# Fitting a nanobody to a DUF4248 protein

The target is a DUF4248 domain-containing protein from Porphyromonas macacae, or possibly one domain of it.

Target sequence: MEKASNRQYGPERAMLEFRAYTFKELAGTYFPKHDPRQASRNLNNLIKSDSELHNVLRSHGWKPGRRLLTPLQVSVIGQYLGRPEEFFEIFGQ

Starting nanobody: DVQLQESGGGLVQAGGSLRLSCAASGSGFIILNAGWWRQAPGKEREFVARILGGGYTELADSVKGRFTISIDSAENTLALQMNRLKPEDTAVYYCFAFRRGEYWGQGTQVTVSS

Predicted structure:
Amino acid sequence: MEKASNRQYGPERAMLEFRAYTFKELAGTYFPKHDPRQASRNLNNLIKSDSELHNVLRSHGWKPGRRLLTPLQVSVIGQYLGRPEEFFEIFGQ
Amino acid sequence: DVQLQESGGGLVQAGGSLRLSCAASGSGFIILNAGWWRQAPGKEREFVARILGGGYTELADSVKGRFTISIDSAENTLALQMNRLKPEDTAVYYCFAFRRGEYWGQGTQVTVSS
């Protein structure tokens, strides 16, 4: 079976909903099979491990431990990690 | 432009080991979220293993205990250590990385003879 090779996430790709999320809510969409605390830890670790993503989020007012994410912060996360369903398909489908 | 290149495939007897490597070419691309998929002739592609930033790893049930996935951050390479290989592990193995887009290698053949 053939896979699309060397494709970048383009600007016309569907993003997460443009709205605020709680961090726990967003983490749950990326890690639906983990309990909420583990999902939040996983998402936090993903953000911190990618210094470019971390820096861009901070420039939009994000800090580790914040409960709420603004719509722009959610959009940035989606740009780097992809939509939750896309993320899951790539690594688990 | 980012390109992924696999190496380390080949022919091995059942019970043997192989180590696959995947390197990214292209300025500035760092392997952080990556994995391996494989496809045997006549079969659908299947997930083998993944590793995410922060050290989260997951392996398919069929390879747990035999395969190990890792990133060498100094060399910016993804690796798959395959031990106790079985004929059913025969497939083309593809490395994959994701960071603001998905990137796939061209594949490397692994053949396990009985």

The site takes in the target's strand from Asn6 to Gln8, the acidic pair Asp50 and Glu52, and the largely hydrophobic helical residues Tyr80, Leu81, Phe87, Ile90 and Phe91. All structures and binding outcomes here come from computer prediction, not from measurement.

Numbering runs sequentially along each chain, without an antibody scheme. Each design swaps nanobody residues in the template, meaning the best design so far.

## Design 1: p.Arg100Val

In CDR3, Arg100 forms backbone hydrogen bonds with target Tyr9 and Tyr80, rests against Tyr80 and makes a salt bridge to Glu52. Can valine stand in?

Prediction: The design scores below the template, with no reliable bound arrangement. Valine branches close to the backbone, which may disturb those hydrogen bonds.

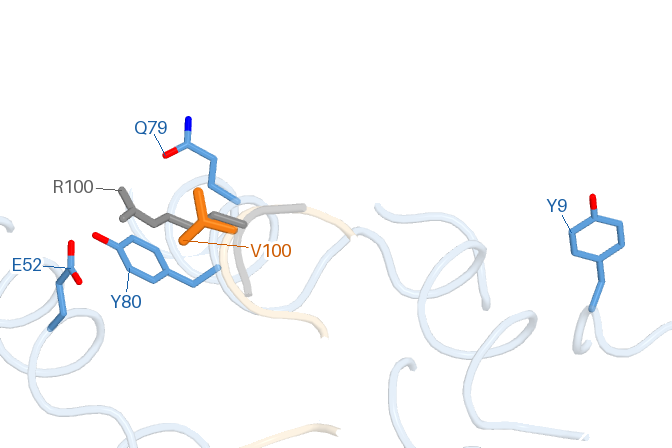
The p.Arg100Val swap, old side chain gray and new orange, with target Tyr9, Glu52 and Tyr80 in blue. Only one of the repeated predictions is pictured each time, with dashes for its possible hydrogen bonds; some don't hold up in repeat predictions, and the text doesn't count them.

## Design 2: p.Gly53Ala/p.Phe98Trp/p.Arg100Pro

Gly53 in CDR2 grazes target Asn45, Leu46 and Ser49. Phe98 in CDR3 lies against target Leu81, Gly82 and Phe91, while Arg100 bonds to the target's backbone. What follows from changing all three?

Prediction: The modelled interaction gets weaker, and the pose is uncertain. Proline cannot donate a backbone hydrogen bond, one possible cause among several.

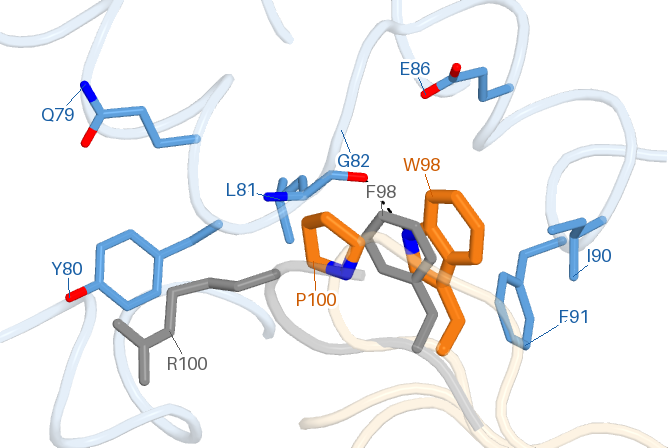
The p.Phe98Trp/p.Arg100Pro swaps near target Tyr80, Leu81 and Phe91.

## Design 3: p.Phe98Tyr

The Phe98 ring meets target Leu81, Gly82 and Phe91. Does adding a hydroxyl matter?

Prediction: The swap is predicted to be harmless, but is not carried forward. Tyrosine keeps the same partners, probably because the ring is preserved, while framework Trp104 loses touch with target Ala4.

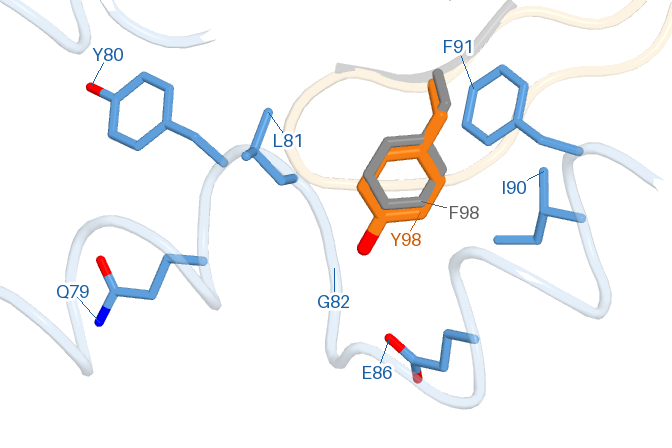
The p.Phe98Tyr swap beside target Leu81, Gly82 and Phe91.

## Design 4: p.Asn33Tyr/p.Tyr56Leu/p.Tyr103Asn

Asn33 in CDR1 brushes target Leu46, Leu81 and Phe91. Tyr56 in CDR2 contacts target His34, and Tyr103 in CDR3 covers target Asn6 and Gln8. What happens when the aromatic rings are redistributed?

Prediction: This is expected to be a weaker binder, and it has no dependable pose. Lost ring packing or crowding at position 33 could be responsible.

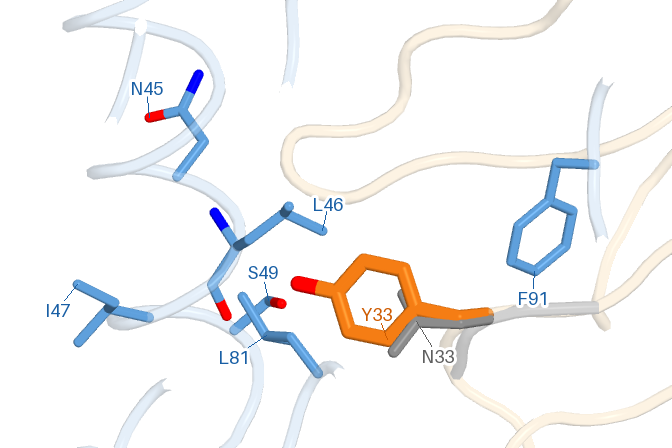
The p.Asn33Tyr swap, laid onto the template's pose, with target Leu46, Leu81 and Phe91.

## Design 5: p.Gly54Asp/p.Phe98Ile/p.Glu102Val

Gly54 in CDR2 skims target Asn45 and Ser49, and Phe98 sits on the hydrophobic patch. Glu102 in CDR3 holds target Arg7 by a salt bridge and a backbone hydrogen bond, and touches Ile90, but lies near the like-charged Glu86. How does replacing them turn out?

Prediction: The combination is predicted to be harmful, leaving the placement unclear. Losing the ring and salt bridge may outweigh any relief from repulsion.

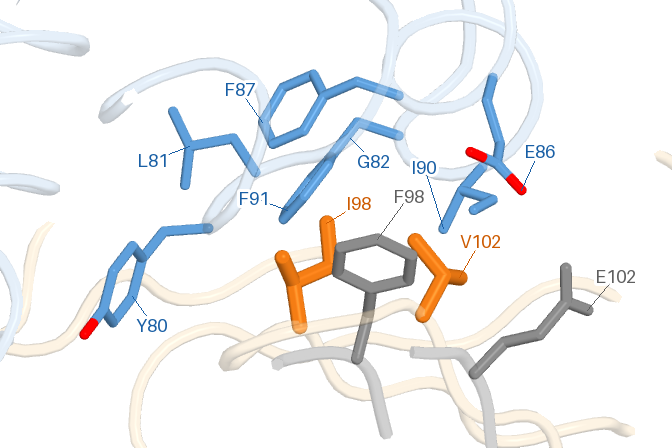
The p.Phe98Ile/p.Glu102Val swaps with target Glu86, Ile90 and Phe91.

## Design 6: p.Gly101Arg

Gly101 in CDR3 makes only faint contact with target Arg7, Gln8 and Tyr9. What does a long, charged side chain do here?

Prediction: The design scores level with the template, which stays. Arginine finds no lasting partner, suggesting it points into solvent, though nanobody Arg100 gains a hydrogen bond to target Tyr80.

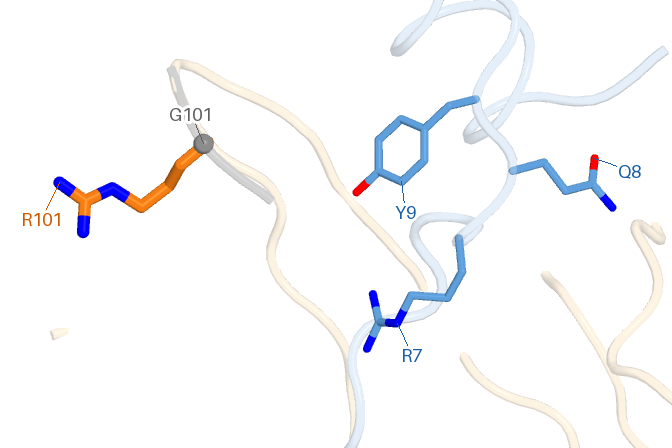
The p.Gly101Arg swap beside target Arg7, Gln8 and Tyr9.

## Design 7: p.Phe98Val/p.Gly101Met

Phe98 presses on target Leu81, Gly82 and Phe91, while Gly101 skirts the target's strand. Can one shrink as the other grows?

Prediction: The modelled interaction gets weaker, with no settled pose. Since position 101 tolerates arginine, the missing ring is the likelier cause, though neither swap is isolated.

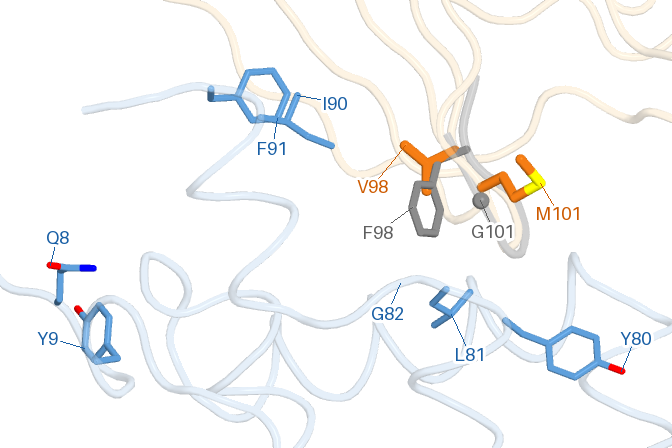
The p.Phe98Val/p.Gly101Met swaps with target Tyr9, Leu81 and Phe91.

## Design 8: p.Leu32Phe/p.Gly53Asp/p.Glu102Asp

Leu32 in CDR1 leans on target Asp50, Gly53 lies by target Ser49, and Glu102 pairs with target Arg7. How do a ring, a new acid and a shorter acid fare?

Prediction: The design scores below the template and cannot be placed reliably. Added bulk near target Asp50 or a shorter reach toward Arg7 might explain it.

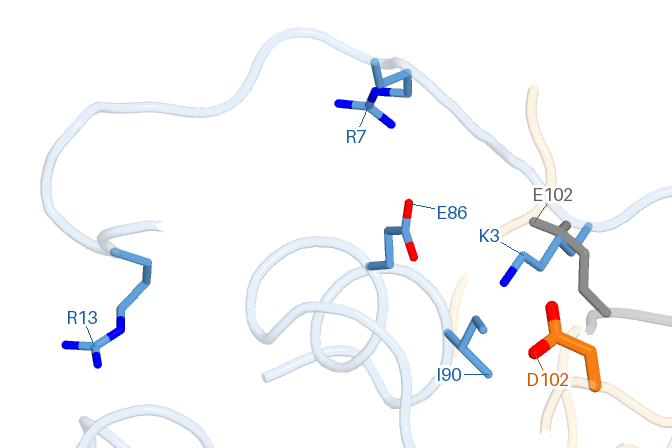
The p.Glu102Asp swap with target Arg7, Glu86 and Ile90.

## Design 9: p.Phe96Leu

Phe96 in CDR3 rests on target Ile90 and Phe91. Does it need to be aromatic?

Prediction: The modelled interaction is about unchanged, and the template stays. Leucine reaches both partners and framework Trp37 gains contact with target Phe91, so a smaller hydrophobic group seems sufficient.

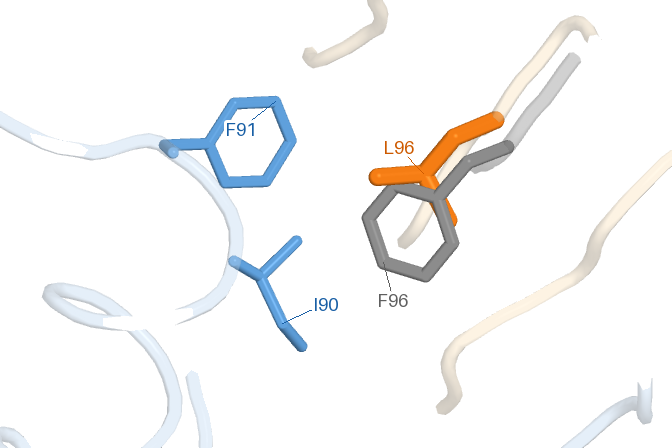
The p.Phe96Leu swap against target Ile90 and Phe91.

## Design 10: p.Gly53Met

Gly53 lightly touches target Asn45, Leu46 and Ser49. What does methionine make of this spot?

Prediction: The design scores far below the template, with no trustworthy pose. There may be no room beside the target helix, or the loop may need glycine's flexibility.

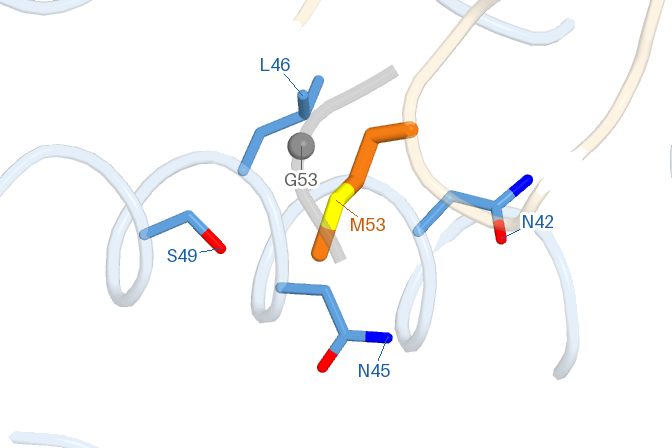
The p.Gly53Met swap near target Asn45, Leu46 and Ser49.

## Design 11: p.Leu52Ile/p.Gly101Gln/p.Glu102Ala

Leu52 in CDR2 nestles among target Phe31, Leu46, Phe87 and Phe91. Gly101 borders the target's strand, where Glu102 pairs with target Arg7. What is the effect of swapping all three?

Prediction: A weaker binder is expected, and its contacts are uncertain. Alanine cannot form the salt bridge, and isoleucine's branching may fit less well.

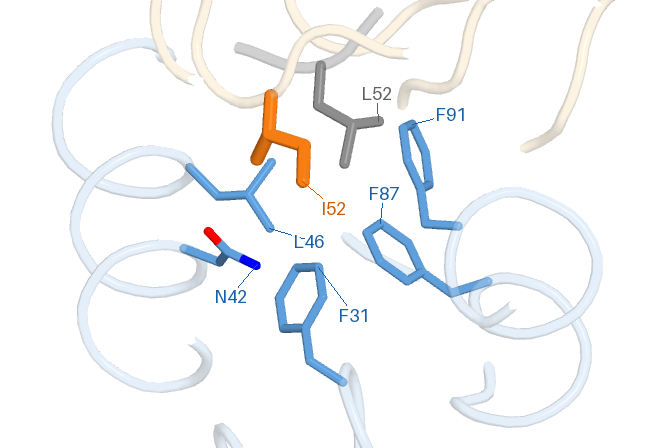
The p.Leu52Ile swap among target Phe31, Leu46, Phe87 and Phe91.

## Design 12: p.Gly53Arg/p.Phe96Ile/p.Tyr103Phe

Gly53 grazes target Ser49, Phe96 meets target Ile90 and Phe91, and Tyr103 lies over target Asn6 and Gln8. How does an arginine combine with two milder swaps?

Prediction: Together they are predicted to be harmful, and no clear pose emerges. Bulk at position 53 is a plausible cause, given design 10, but the other swaps may contribute.

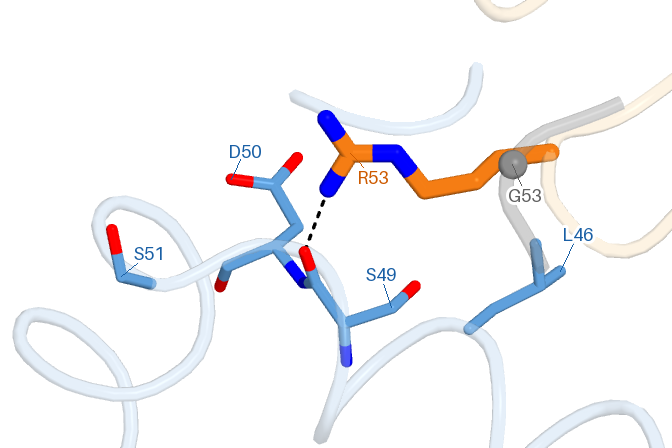
The p.Gly53Arg swap near target Leu46, Ser49 and Asp50.

## Design 13: p.Asn33Thr/p.Phe98Tyr

Asn33 lightly contacts target Leu46, Leu81 and Phe91, sharing the last two with Phe98. Do threonine and tyrosine suit this patch?

Prediction: The pair scores below the template, without a reliable pose. Tyr98 alone is predicted to be harmless, which points to Thr33 or the combination.

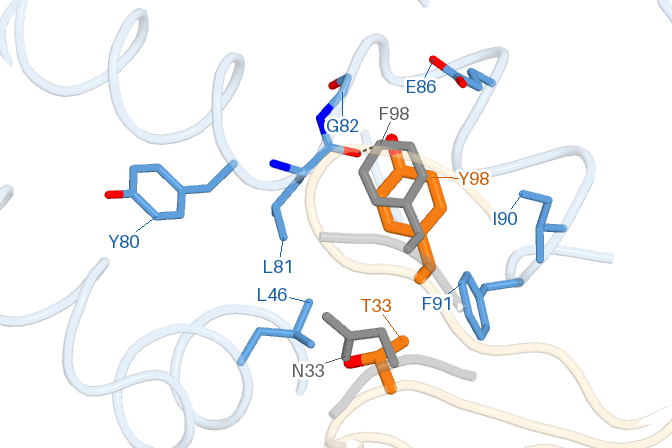
The p.Asn33Thr/p.Phe98Tyr swaps with target Leu46, Leu81 and Phe91.

## Design 14: p.Leu52Ile/p.Phe98Tyr/p.Glu102Val

Leu52 and Phe98 both contact target Phe91, while Glu102 engages target Arg7 and Ile90. What comes of two conservative swaps and a removed charge?

Prediction: The modelled interaction gets weaker and the arrangement is unresolved. Every design that alters Glu102 scores below the template, hinting that its salt bridge matters, but none alters it alone.

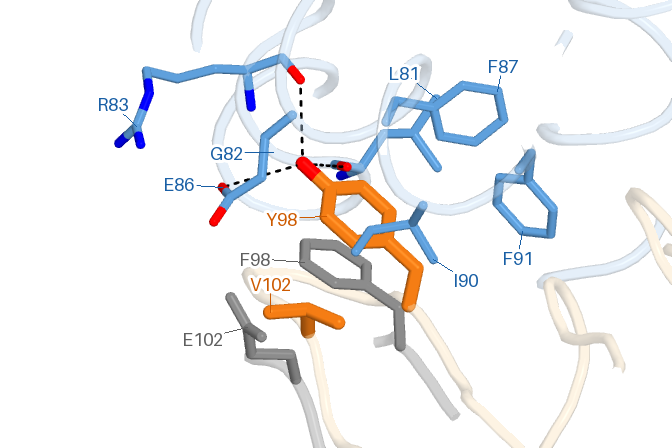
The p.Phe98Tyr/p.Glu102Val swaps with target Leu81, Glu86 and Ile90.

## Design 15: p.Arg50Tyr/p.Arg100Met

Arg50 in CDR2 lies against target Phe91. Arg100 bonds to the backbone of target Tyr9 and Tyr80 and pairs with Glu52. Can both arginines give way to neutral residues?

Prediction: The design scores above the template and replaces it. Tyr50 keeps the contact with target Phe91 and hydrogen-bonds to its backbone, while Met100 retains the packing and backbone bond with target Tyr80. The salt bridge at position 100 thus appears dispensable, though neither swap can take sole credit. Elsewhere, Tyr56 gains target Gln38, Leu52 loses target Phe87, and Trp37 loses its bond to target Ile90.

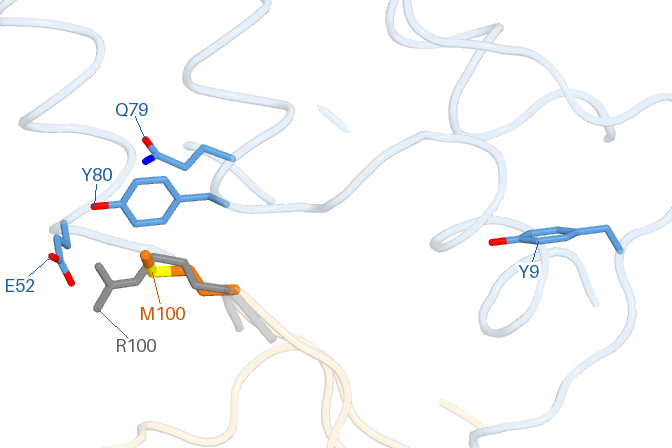
The p.Arg100Met swap with target Tyr9, Glu52 and Tyr80.

## Design 16: p.Arg99Ala

Arg99 in CDR3 forms salt bridges with target Asp50 and Glu52. Can this arginine go too?

Prediction: The design is expected to be a much weaker binder, with no convincing pose. The likely reason is that the target's acidic pair loses its remaining positive partner.

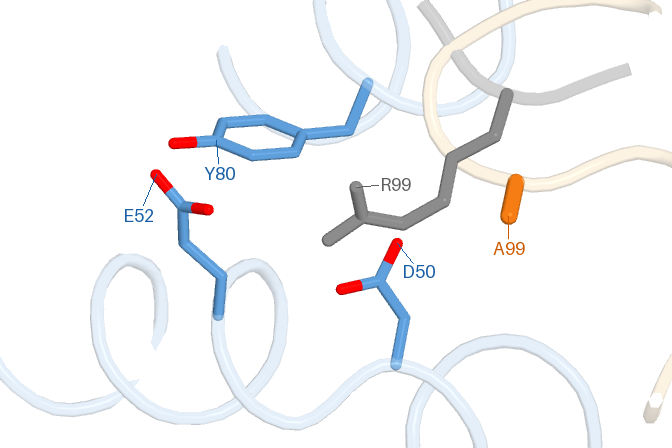
The p.Arg99Ala swap with target Asp50, Glu52 and Tyr80.

## Design 17: p.Gly35Met

Gly35 in CDR1 has no consistent contact with the target. What does a long hydrophobic side chain change?

Prediction: The swap is predicted to be helpful and joins the template. Met35 reaches target Phe91, probably filling a gap. Nanobody Leu52 trades target Leu46 for Phe87, and Arg99 and Met100 gain packing with target Tyr80 and Gln79, respectively. Trp37 loses target Gln93, and Tyr56 loses a hydrogen bond to target His34.

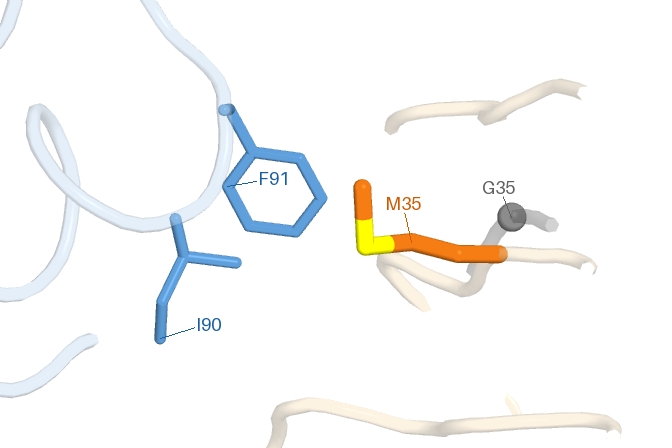
The p.Gly35Met swap beside target Ile90 and Phe91.

## Design 18: p.Leu32Ser/p.Tyr50Arg/p.Phe98Tyr

Leu32 touches target Asp50, Tyr50 bonds to target Phe91, and Phe98 now sits among target Tyr9, Leu81, Phe87, Ile90 and Phe91. How do three more polar residues fare?

Prediction: The modelled interaction gets much stronger, and this becomes the template. Tyr98 keeps its packing and hydrogen-bonds to the backbone of target Leu81. The restored Arg50 rests on target Phe91 and bonds to the backbone of Ile90. Ser32 only grazes target Ser49 and Asp50, while nanobody Ile30 gains contact with Asp50 and Leu52 loses target Phe87. Tyr98's bond, absent in design 3, may depend on its new surroundings, but no swap is isolated here.

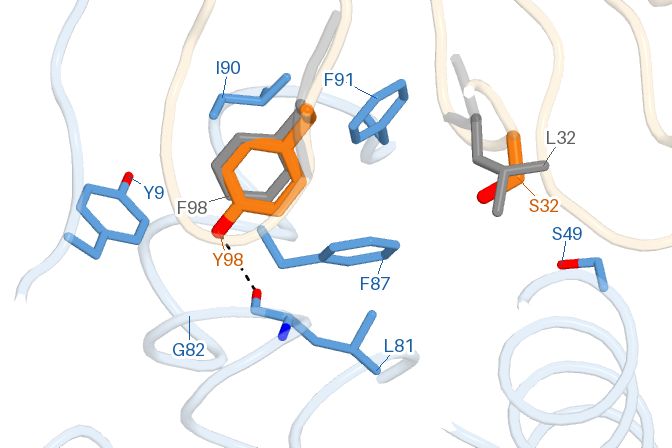
The p.Leu32Ser/p.Phe98Tyr swaps with target Ser49, Leu81 and Phe91.

## The resulting nanobody

Design 18 is the best overall and scores far above the start. Its net changes are p.Leu32Ser/p.Gly35Met/p.Phe98Tyr/p.Arg100Met, and its interface is predicted with confidence.

Final sequence: DVQLQESGGGLVQAGGSLRLSCAASGSGFIISNAMWWRQAPGKEREFVARILGGGYTELADSVKGRFTISIDSAENTLALQMNRLKPEDTAVYYCFAYRMGEYWGQGTQVTVSS

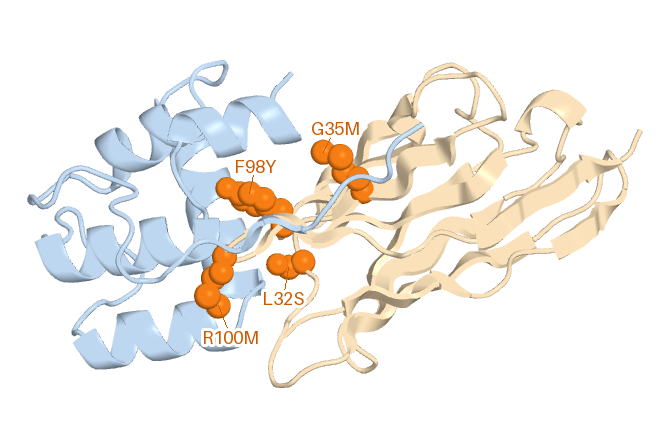
The final complex, target pale blue and nanobody pale orange, with side chains that differ from the start as orange spheres.

## What this target wants

The predictions favor a nanobody that surrounds target Ile90 and Phe91 with hydrophobic side chains: methionine at 35, leucine at 52, phenylalanine or leucine at 96, and a six-membered aromatic ring at 98. In the best design, Tyr98 and Arg50 add hydrogen bonds to the target's backbone around this patch.

They also favor Arg99 facing target Asp50 and Glu52, and a long, flexible residue at 100 that preserves the backbone bond to target Tyr80. Nanobody Glu102, Tyr103 and Trp104 line the target's strand, contributing a salt bridge, ring packing and backbone bonds.

The clearest things to avoid are removing Arg99, putting bulk at Gly53 and placing valine at 100. Proline at 100, aliphatic residues at 98 and replacements for Asn33 or Glu102 also look unfavorable, although that evidence comes only from combined swaps.